Binder substitutions on a Bacillales protein phosphatase 2C domain

The target is a protein phosphatase 2C domain-containing protein from Bacillales. The surface covered by the 63-residue minibinder combines β-strands with a neighbouring helical face, and is largely hydrophobic, with charged residues at its margins. All structures and binding effects described here came from computation rather than experiment.

Target sequence: MLKDVIRNQFAKTIKESFERIRELILTTLNSPAFKEACQTIEGETACLFVVRRGKFLWWFSIGDCALYLFHPELSALNEYQQNHRSFYEWVGRVNTFDLPVPCYSEGRKELRKGKNHLLLTTDGLIECPNTDFGNPKEICKPFESYSNDDSVRNLLEEIKEKNVRDSTTIISWFVHIEPAATLPSDANG

Starting binder: MRRRPLAYPAQSGSGGRRRSVAAEAENPEERRFFRLFEEIADRGAESADDLDVVLLVVFRERR

Predicted complex (target, then binder):
């Protein structure tokens, strides 16, 4: 009973922190200063924000960047990509926040215990011709045998010779979630 | 196609990692634009040991 109260208080604090970051993002993207900066470029921008606090994950997405989460329990459910990609809502001279209905997506998830692998990337990897990287299992495969840095390098080297149309970016890291570290109630405990 | 950001692997050194930069820009105006996105990520970060704030930005030339 006391453990549940403490656990609920902690979850509330984490949730409130995501709301502050969310508000900052929306306020900044809608600001006159940001919209003026958008007018100085010839093009459009997709963005993907990922925030993790403890075991709690939140994301905010405009456009077609992809967030992958690799964990054995999720792969057992054939679950890999977390965010909803959009191919026509962008930030630029035509800002999605200038539309009558702005188009962005967001979500949150509680990370499972153990080793979680987070990977953000662009369509240059996913849609690279003559590769199997449209299958997320092929994207995470090098990380089973090589370090994080070497695996990212290996992915980029494989696609370099296959002439992707756009640039490719990969951001990859691991988060270990302990079974009962600082939270007073582990559901399995 | 001047915008080809290189991979920026995020290495977990500890809970001190608060930001990532995924875009490379050579034009001063574009650099200022991407810096606004990085400022959002930095201002969103809080002083916490167990916090990641990561931003991926992709620029595409349409004209």
């Amino acid at each position: 009973m006391l453990k549940d109260v403490i656990r609920n208080q902690f979850a509330k604090t984490i949730k409130e922190s995501f709301e502050r970051i969310r508000e900052l993002i929306l306020t900044t993207l809608n600001s006159p200063a940001f919209k003026e900066a958008c007018q100085t470029i010839e093009g459009e921008t997709a963005c993907l924000f990922v925030v993790r606090r403890g075991k709690f994950l939140w994301w905010f997405s405009i456009g077609d960047c992809a967030l992958y989460l690799f964990h054995p329990e999720l792969s057992a459910l054939n679950e890999y990509q977390q965010n909803h990609r959009s191919f026509y809502e962008w930030v630029g001279r035509v800002n999605t926040f200038d539309l009558p209905v702005p188009c962005y997506s967001e979500g949150r998830k509680e990370l499972r215990k153990g080793k979680n692998h987070l990977l953000l990337t662009t369509d240059g990897l996913i849609e690279c011709p003559n590769t199997d990287f449209g299958n997320p299992k092929e994207i995470c495969k090098p990380f089973e045998s090589y370090s994080n840095d070497d695996s990212v390098r290996n992915l980029l080297e494989e696609i370099k010779e296959k002439n992707v149309r756009d640039s490719t970016t990969i951001i990859s890291w691991f988060v270990h979630i302990e079974p009962a570290a600082t939270l007073p109630s582990d559901a399995n405990g | 196609m001047r915008r080809r950001p290189l991979a920026y692997p995020a290495q977990s050194g500890s809970g001190g990692r608060r930001r990532s930069v995924a875009a490379e820009a050579e034009n001063p105006e574009e650099r200022r634009f991407f810096r606004l996105f990085e400022e959002i990520a930095d201002r969103g970060a809080e002083s916490a040991d167990d916090l990641d704030v990561v931003l991926l930005v992709v620029f595409r030339e349409r004209r």

Initially, the binder's third strand, from Asp52 to Arg60, paired through its backbone with the target strand spanning Glu44 to Arg52. The binder's helix lay over target Phe34 and Phe49, and its first strand reached target Ser167 and Trp173. The starting design served as the first lead.

1. The first mutant combined Pro5Tyr and Val54Ala. Pro5, in the first strand, had touched target Ser167, and Val54, in the third, target Ile171 and Trp173. Predicted binding improved, and both substitutions were kept. Tyr5 met target Thr169, while Ala54 retained the backbone pairing and contacted target Leu120 and Trp173. A smaller side chain may have seated the strand better, but neither substitution was tested alone.

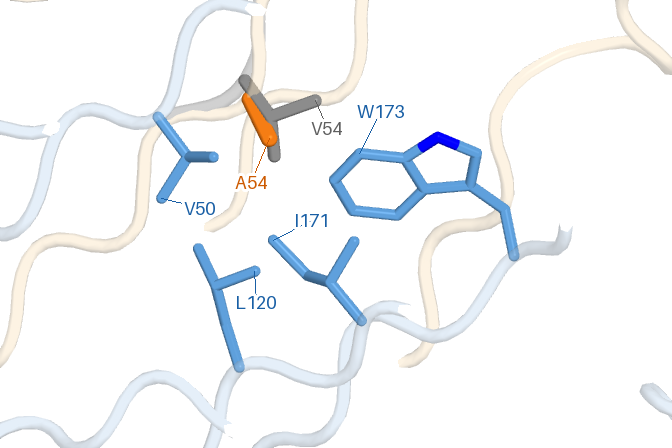
Val54Ala beside target Val50, Leu120, Ile171 and Trp173, with the old side chain gray, the new one orange and target residues blue. In every panel, a dashed line is a polar contact in that particular model; only those that persist from model to model count as bonds in the text.

2. Leu56Phe enlarged a third-strand residue nestled among target Cys65, Leu120, Thr121, Thr122 and Thr169. Computed binding went down, and leucine stayed. The mutant could not be placed reliably on the target; the pocket was perhaps too tight for a rigid ring.

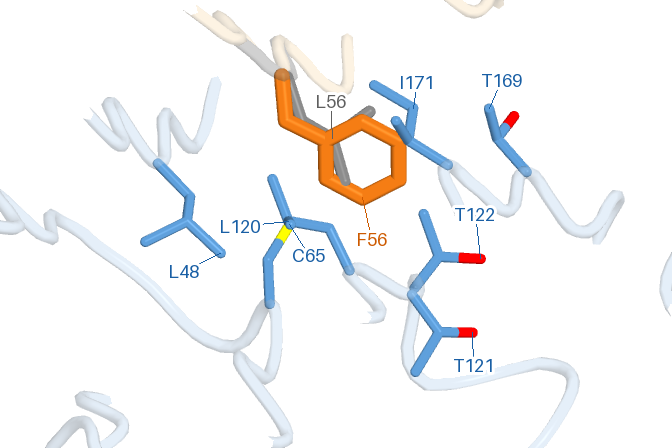
Leu56Phe among target Cys65, Leu120, Thr122 and Thr169.

3. Ala48Asp put a negative charge on a binder loop residue resting against target Arg53. Predicted binding was essentially unchanged, so the current lead stood. Asp48 formed a salt bridge with that arginine, possibly worth little more than the cost of shedding water.

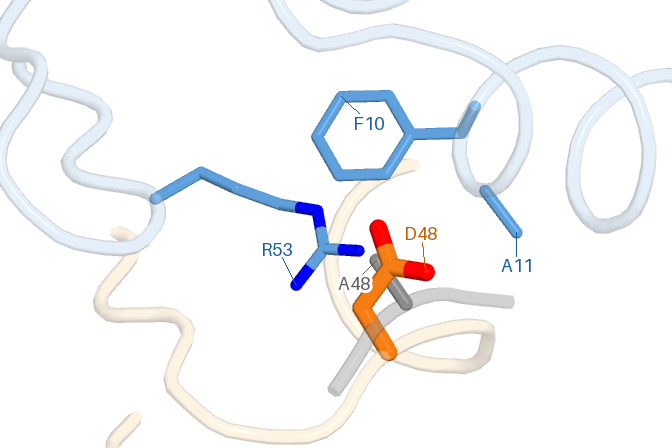
Ala48Asp with target Phe10, Ala11 and Arg53.

4. Leu55Ile altered the branching of a third-strand side chain lying on target Phe49. Computed binding held about level, and leucine was retained. Isoleucine touched the same ring, suggesting that either aliphatic shape served.

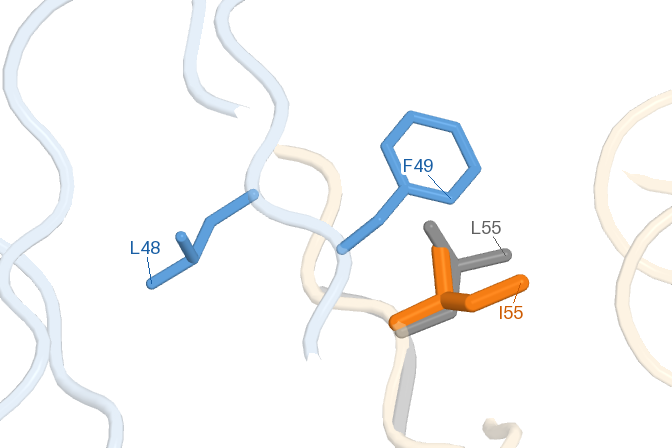
Leu55Ile beside target Leu48 and Phe49.

5. Phe33Val shrank a helix residue that had covered target Phe34, Ala37, Cys38, Ile41 and Thr45. The result was a predicted gain, and this mutant became the current lead. Valine kept the first three partners, and binder Phe37 took over the contact with target Thr45. Removing bulk probably let the helix settle more comfortably.

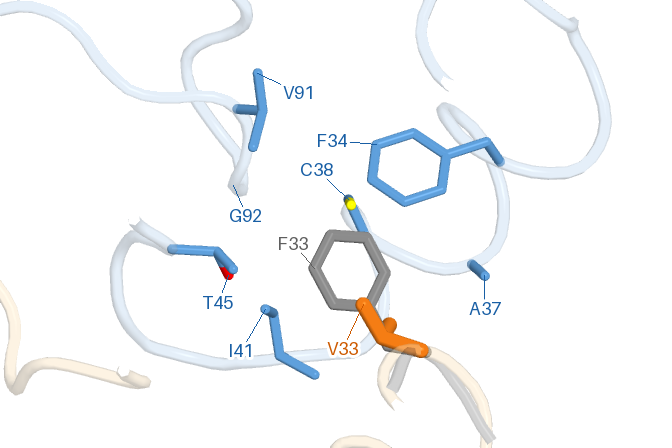
Phe33Val against target Phe34, Ala37, Cys38, Ile41 and Thr45.

6. Tyr5Ser removed a first-strand ring that by now only grazed target Thr169. Predicted binding hardly moved, and tyrosine stayed. Ser5 hydrogen-bonded to target Ser167 and Thr169, and binder Arg3 gained salt bridges to target Asp64 and Asp123. Contacts lost elsewhere may have offset these, though the ring itself seemed dispensable.

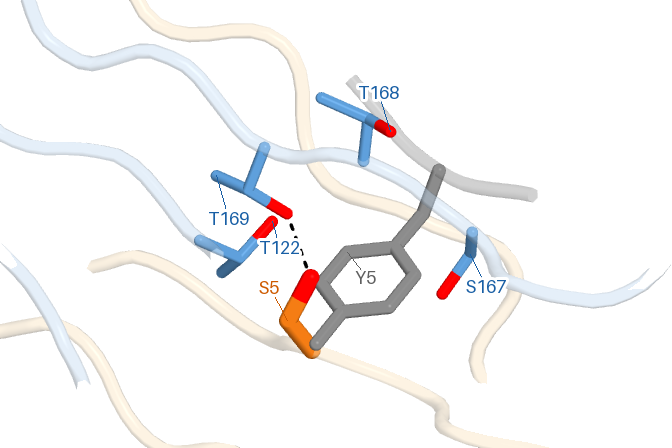
Tyr5Ser near target Ser167 and Thr169, with the old binder overlaid on the new pose.

7. Ala7Tyr was paired with Ile40Leu. First-strand Ala7 had brushed target Ile171, while Ile40, in the helix, lay against target Leu24, Ile25, Thr28 and Phe49. Predicted binding was reduced, and both were dropped. Tyr7 found no stable partner and Leu40 kept the same neighbours. Binder Asp49 lost a hydrogen bond to target Arg53, but the contacts did not reveal which substitution was responsible.

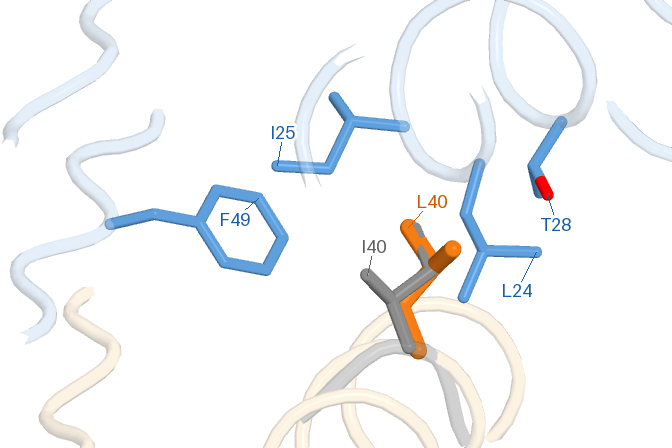
Ile40Leu with target Leu24, Ile25, Thr28 and Phe49.

8. Glu30Arg reversed the charge of a helix residue touching target Ile41. Computed binding stayed much the same, and the current lead remained. The binder shifted, yet Arg30 still met that isoleucine, so the contact probably relied on the side chain's carbon stem more than its charge.

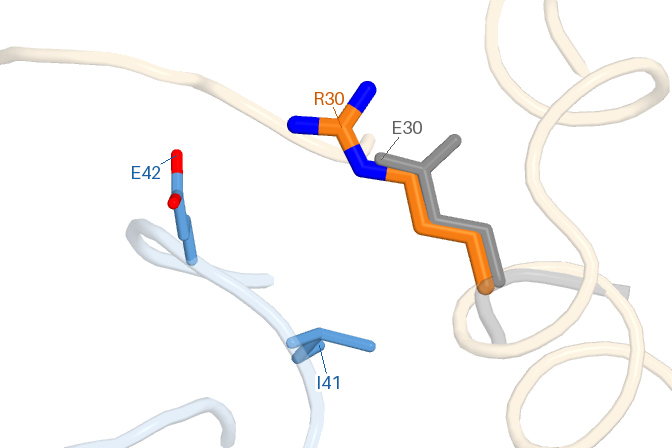
Glu30Arg beside target Ile41 and Glu42.

9. Glu30Trp and Leu55Phe placed aromatic rings at positions that had touched target Ile41 and Phe49, respectively. Together they gave a predicted loss and were discarded. Trp30 spread across a patch including target Cys38, Thr45 and Val91, while Phe55 kept its partner. The pose moved, and binder Val33 and Leu36 lost contact with target Cys38 and Phe34, respectively, suggesting that added bulk displaced the helix.

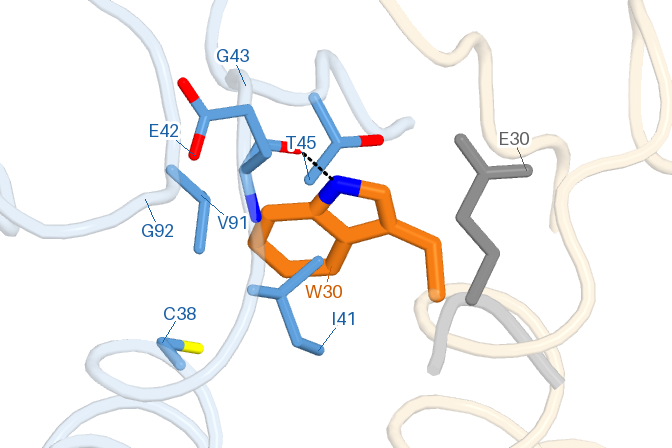
Glu30Trp among target Cys38, Ile41, Thr45 and Val91.

10. Arg2Leu changed an N-terminal residue with no lasting target contact, and Arg60Lys a third-strand residue salt-bridged to target Asp64 and Asp123. Predicted binding was about unchanged, and neither was adopted. Leu2 remained unengaged, whereas Lys60 preserved the bridges and touched target Trp90. Either positive side chain apparently suited this acidic site.

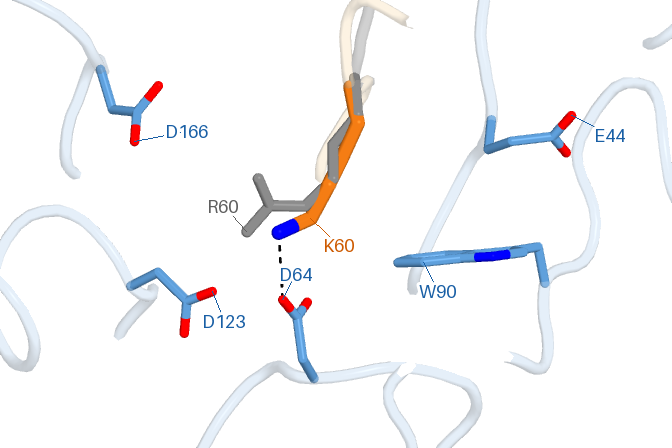
Arg60Lys with target Asp64, Trp90 and Asp123.

11. Tyr5Asn replaced the ring skimming target Thr169, and Leu36Phe enlarged a helix residue on target Phe34. There was no clear predicted gain or loss, so the current lead stood. Asn5 hydrogen-bonded to target Ser167 and Thr169, and Phe36 additionally reached target Thr28, Ala33 and Ala37. Both positions seemed tolerant, with extra contacts adding little.

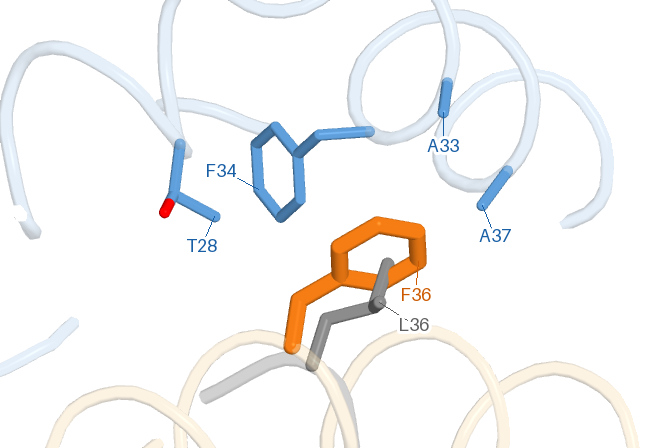
Leu36Phe against target Thr28, Ala33, Phe34 and Ala37.

12. Gly44Ile added a side chain where the binder's helix had scarcely reached target Arg20, Ile21 and Leu24. Computed binding went up, and the substitution was carried forward. Ile44 packed against target Ile21, Ile25, Phe49 and Val51. It probably filled a hydrophobic gap, and replacing flexible glycine may also have steadied the helix.

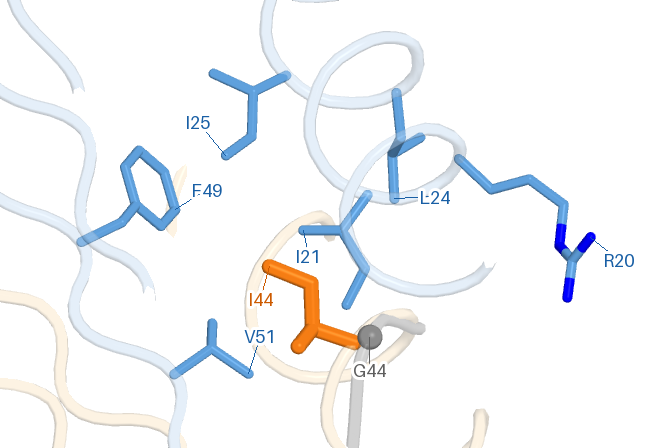
Gly44Ile among target Ile21, Ile25, Phe49 and Val51.

13. Tyr5Phe came with Ile40Trp. In the current lead, Tyr5 touched target Leu156, and Ile40 target Leu24, Thr28 and Phe49. Predicted binding was reduced, and neither was kept. In a shifted pose, Phe5 met target Ile171 and Trp173, and Trp40 target Ile25 and Phe49. Binder Ile44 lost target Ile25, hinting at crowding by the tryptophan, although its effect was not isolated.

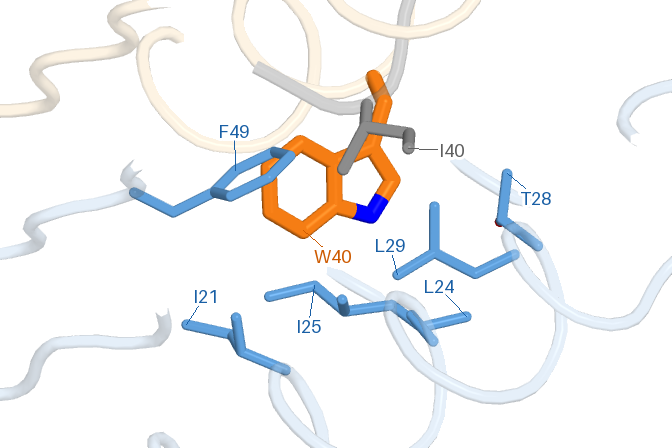
Ile40Trp with target Leu24, Ile25, Thr28 and Phe49.

14. Met1Glu and Ala7Leu altered residues resting on target Arg165 and Val152, respectively. Computed binding changed little, leaving the current lead in place. Glu1 made only glancing contact around that arginine, and Leu7 stayed on the valine, so neither the charge nor the added bulk appeared to find much use.

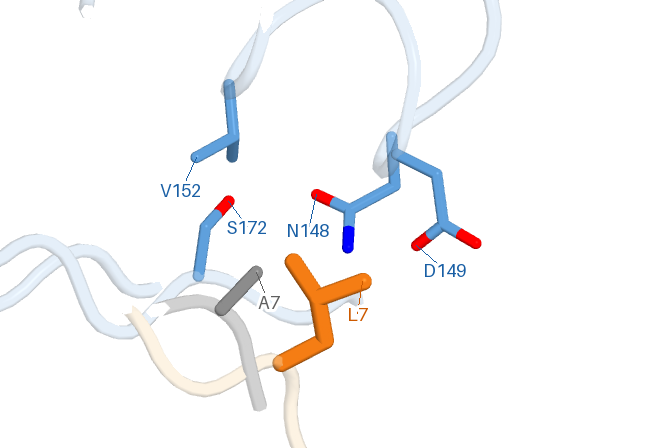
Ala7Leu near target Asp149 and Val152, with the old binder overlaid on the new pose.

15. Leu36Ala trimmed the helix residue lying on target Phe34. Predicted binding was nearly unchanged, and leucine stayed. Alanine still reached the ring. Since phenylalanine had also been tolerated, size seemed to matter little here.

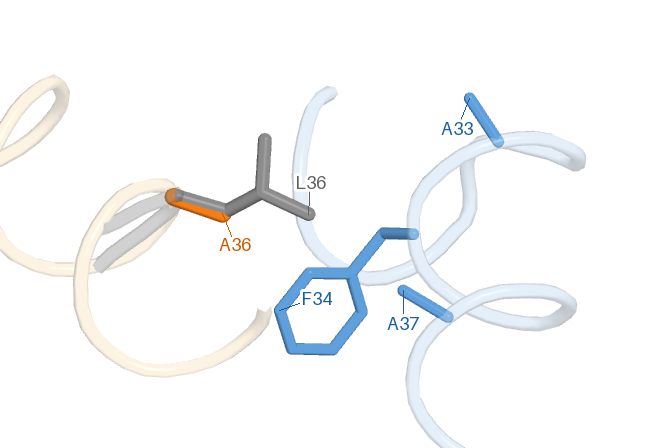
Leu36Ala beside target Ala33, Phe34 and Ala37.

16. Asp50Pro replaced a loop residue, just before the third strand, that formed a salt bridge with target Arg53. Computed binding went down, so aspartate was retained. Pro50 only brushed the target, and binder Arg60 also lost its bridge to target Asp123. Both the missing charge and proline's constrained backbone could have contributed.

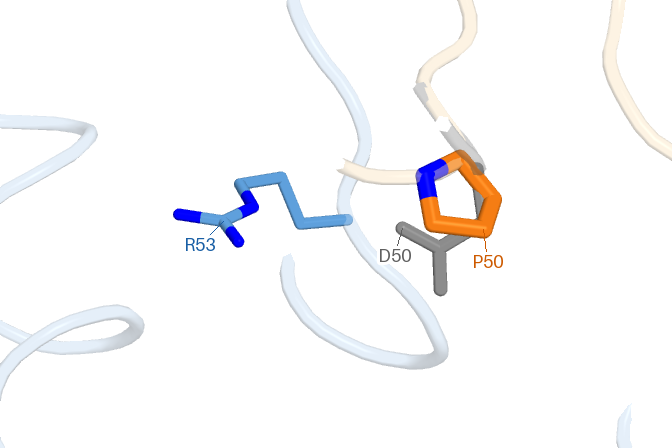
Asp50Pro beside target Arg53.

17. Pro9Met and Ser12Tyr both lay in the first strand, where Pro9 had contacted target Asp149 and Ser12 had grazed target Arg52. A large predicted gain followed, and both entered the current lead. Met9 packed against target Ile171 and Trp173, while Tyr12 had no consistent partner. Binder Arg2 and Arg4 gained hydrogen bonds to target Ser167 and Glu42, respectively. Exchanging proline for a flexible hydrophobic residue plausibly reseated the strand, but the gain belonged to the pair.

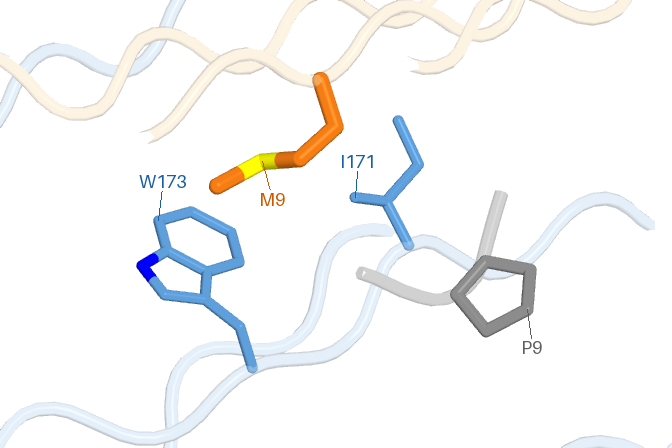
Pro9Met with target Ile171 and Trp173, with the old binder overlaid on the new pose.

18. Tyr8Leu changed a first-strand residue in only faint contact with target Ile171. Predicted binding was sharply reduced, and tyrosine stayed. Leu8 held no stable contact, and binder Arg2, Arg3 and Arg4 lost their hold on target Ser167 and Glu42. The tyrosine's own contact hardly explained so large a loss; it may have supported the binder's fold or positioned the strand.

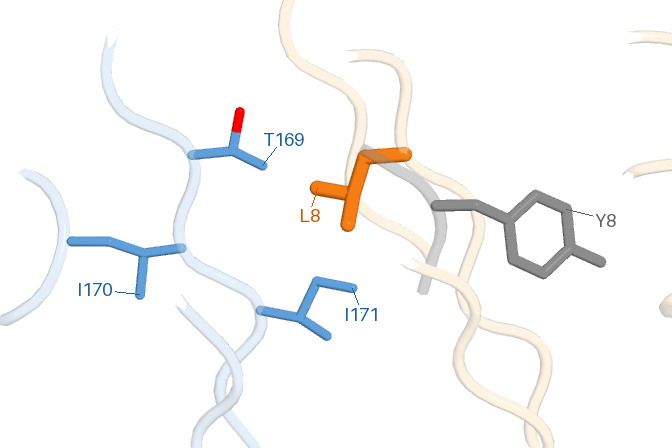
Tyr8Leu near target Thr169, Ile170 and Ile171, with the old binder overlaid on the new pose.

The best design overall was mutant 17, carrying Pro5Tyr, Pro9Met, Ser12Tyr, Phe33Val, Gly44Ile and Val54Ala. Its predicted binding was greatly improved over the start, and its interface was modelled with confidence.

Final binder: MRRRYLAYMAQYGSGGRRRSVAAEAENPEERRVFRLFEEIADRIAESADDLDVALLVVFRERR

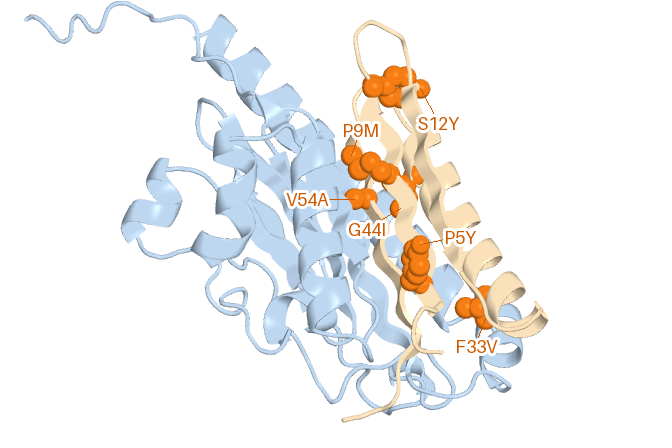
The final complex, with the target pale blue, the binder pale orange and side chains that differ from the start as orange spheres.

For this target, the predictions favored a binder strand paired along target Glu44 to Arg52, with modest aliphatic side chains: alanine at binder position 54, leucine or isoleucine at 55, and leucine at 56. Complementary charges flanked it, with binder Asp50 facing target Arg53, and arginine or lysine at 60 facing target Asp64 and Asp123. On the binder's helix, they favored compact valine at 33 and gap-filling isoleucine at 44, alongside the retained Phe37 and Ile40. In its first strand, they favored keeping Tyr8 and combining Tyr12 with Met9, which covered target Ile171 and Trp173.

Binder positions 5, 36 and 48 appeared forgiving. The predictions disfavored phenylalanine at 56, proline at 50 and especially leucine at 8. Larger aromatics at 7, 30, 40 and 55, and leucine at 40, were also suspect, although each was tested only alongside another substitution.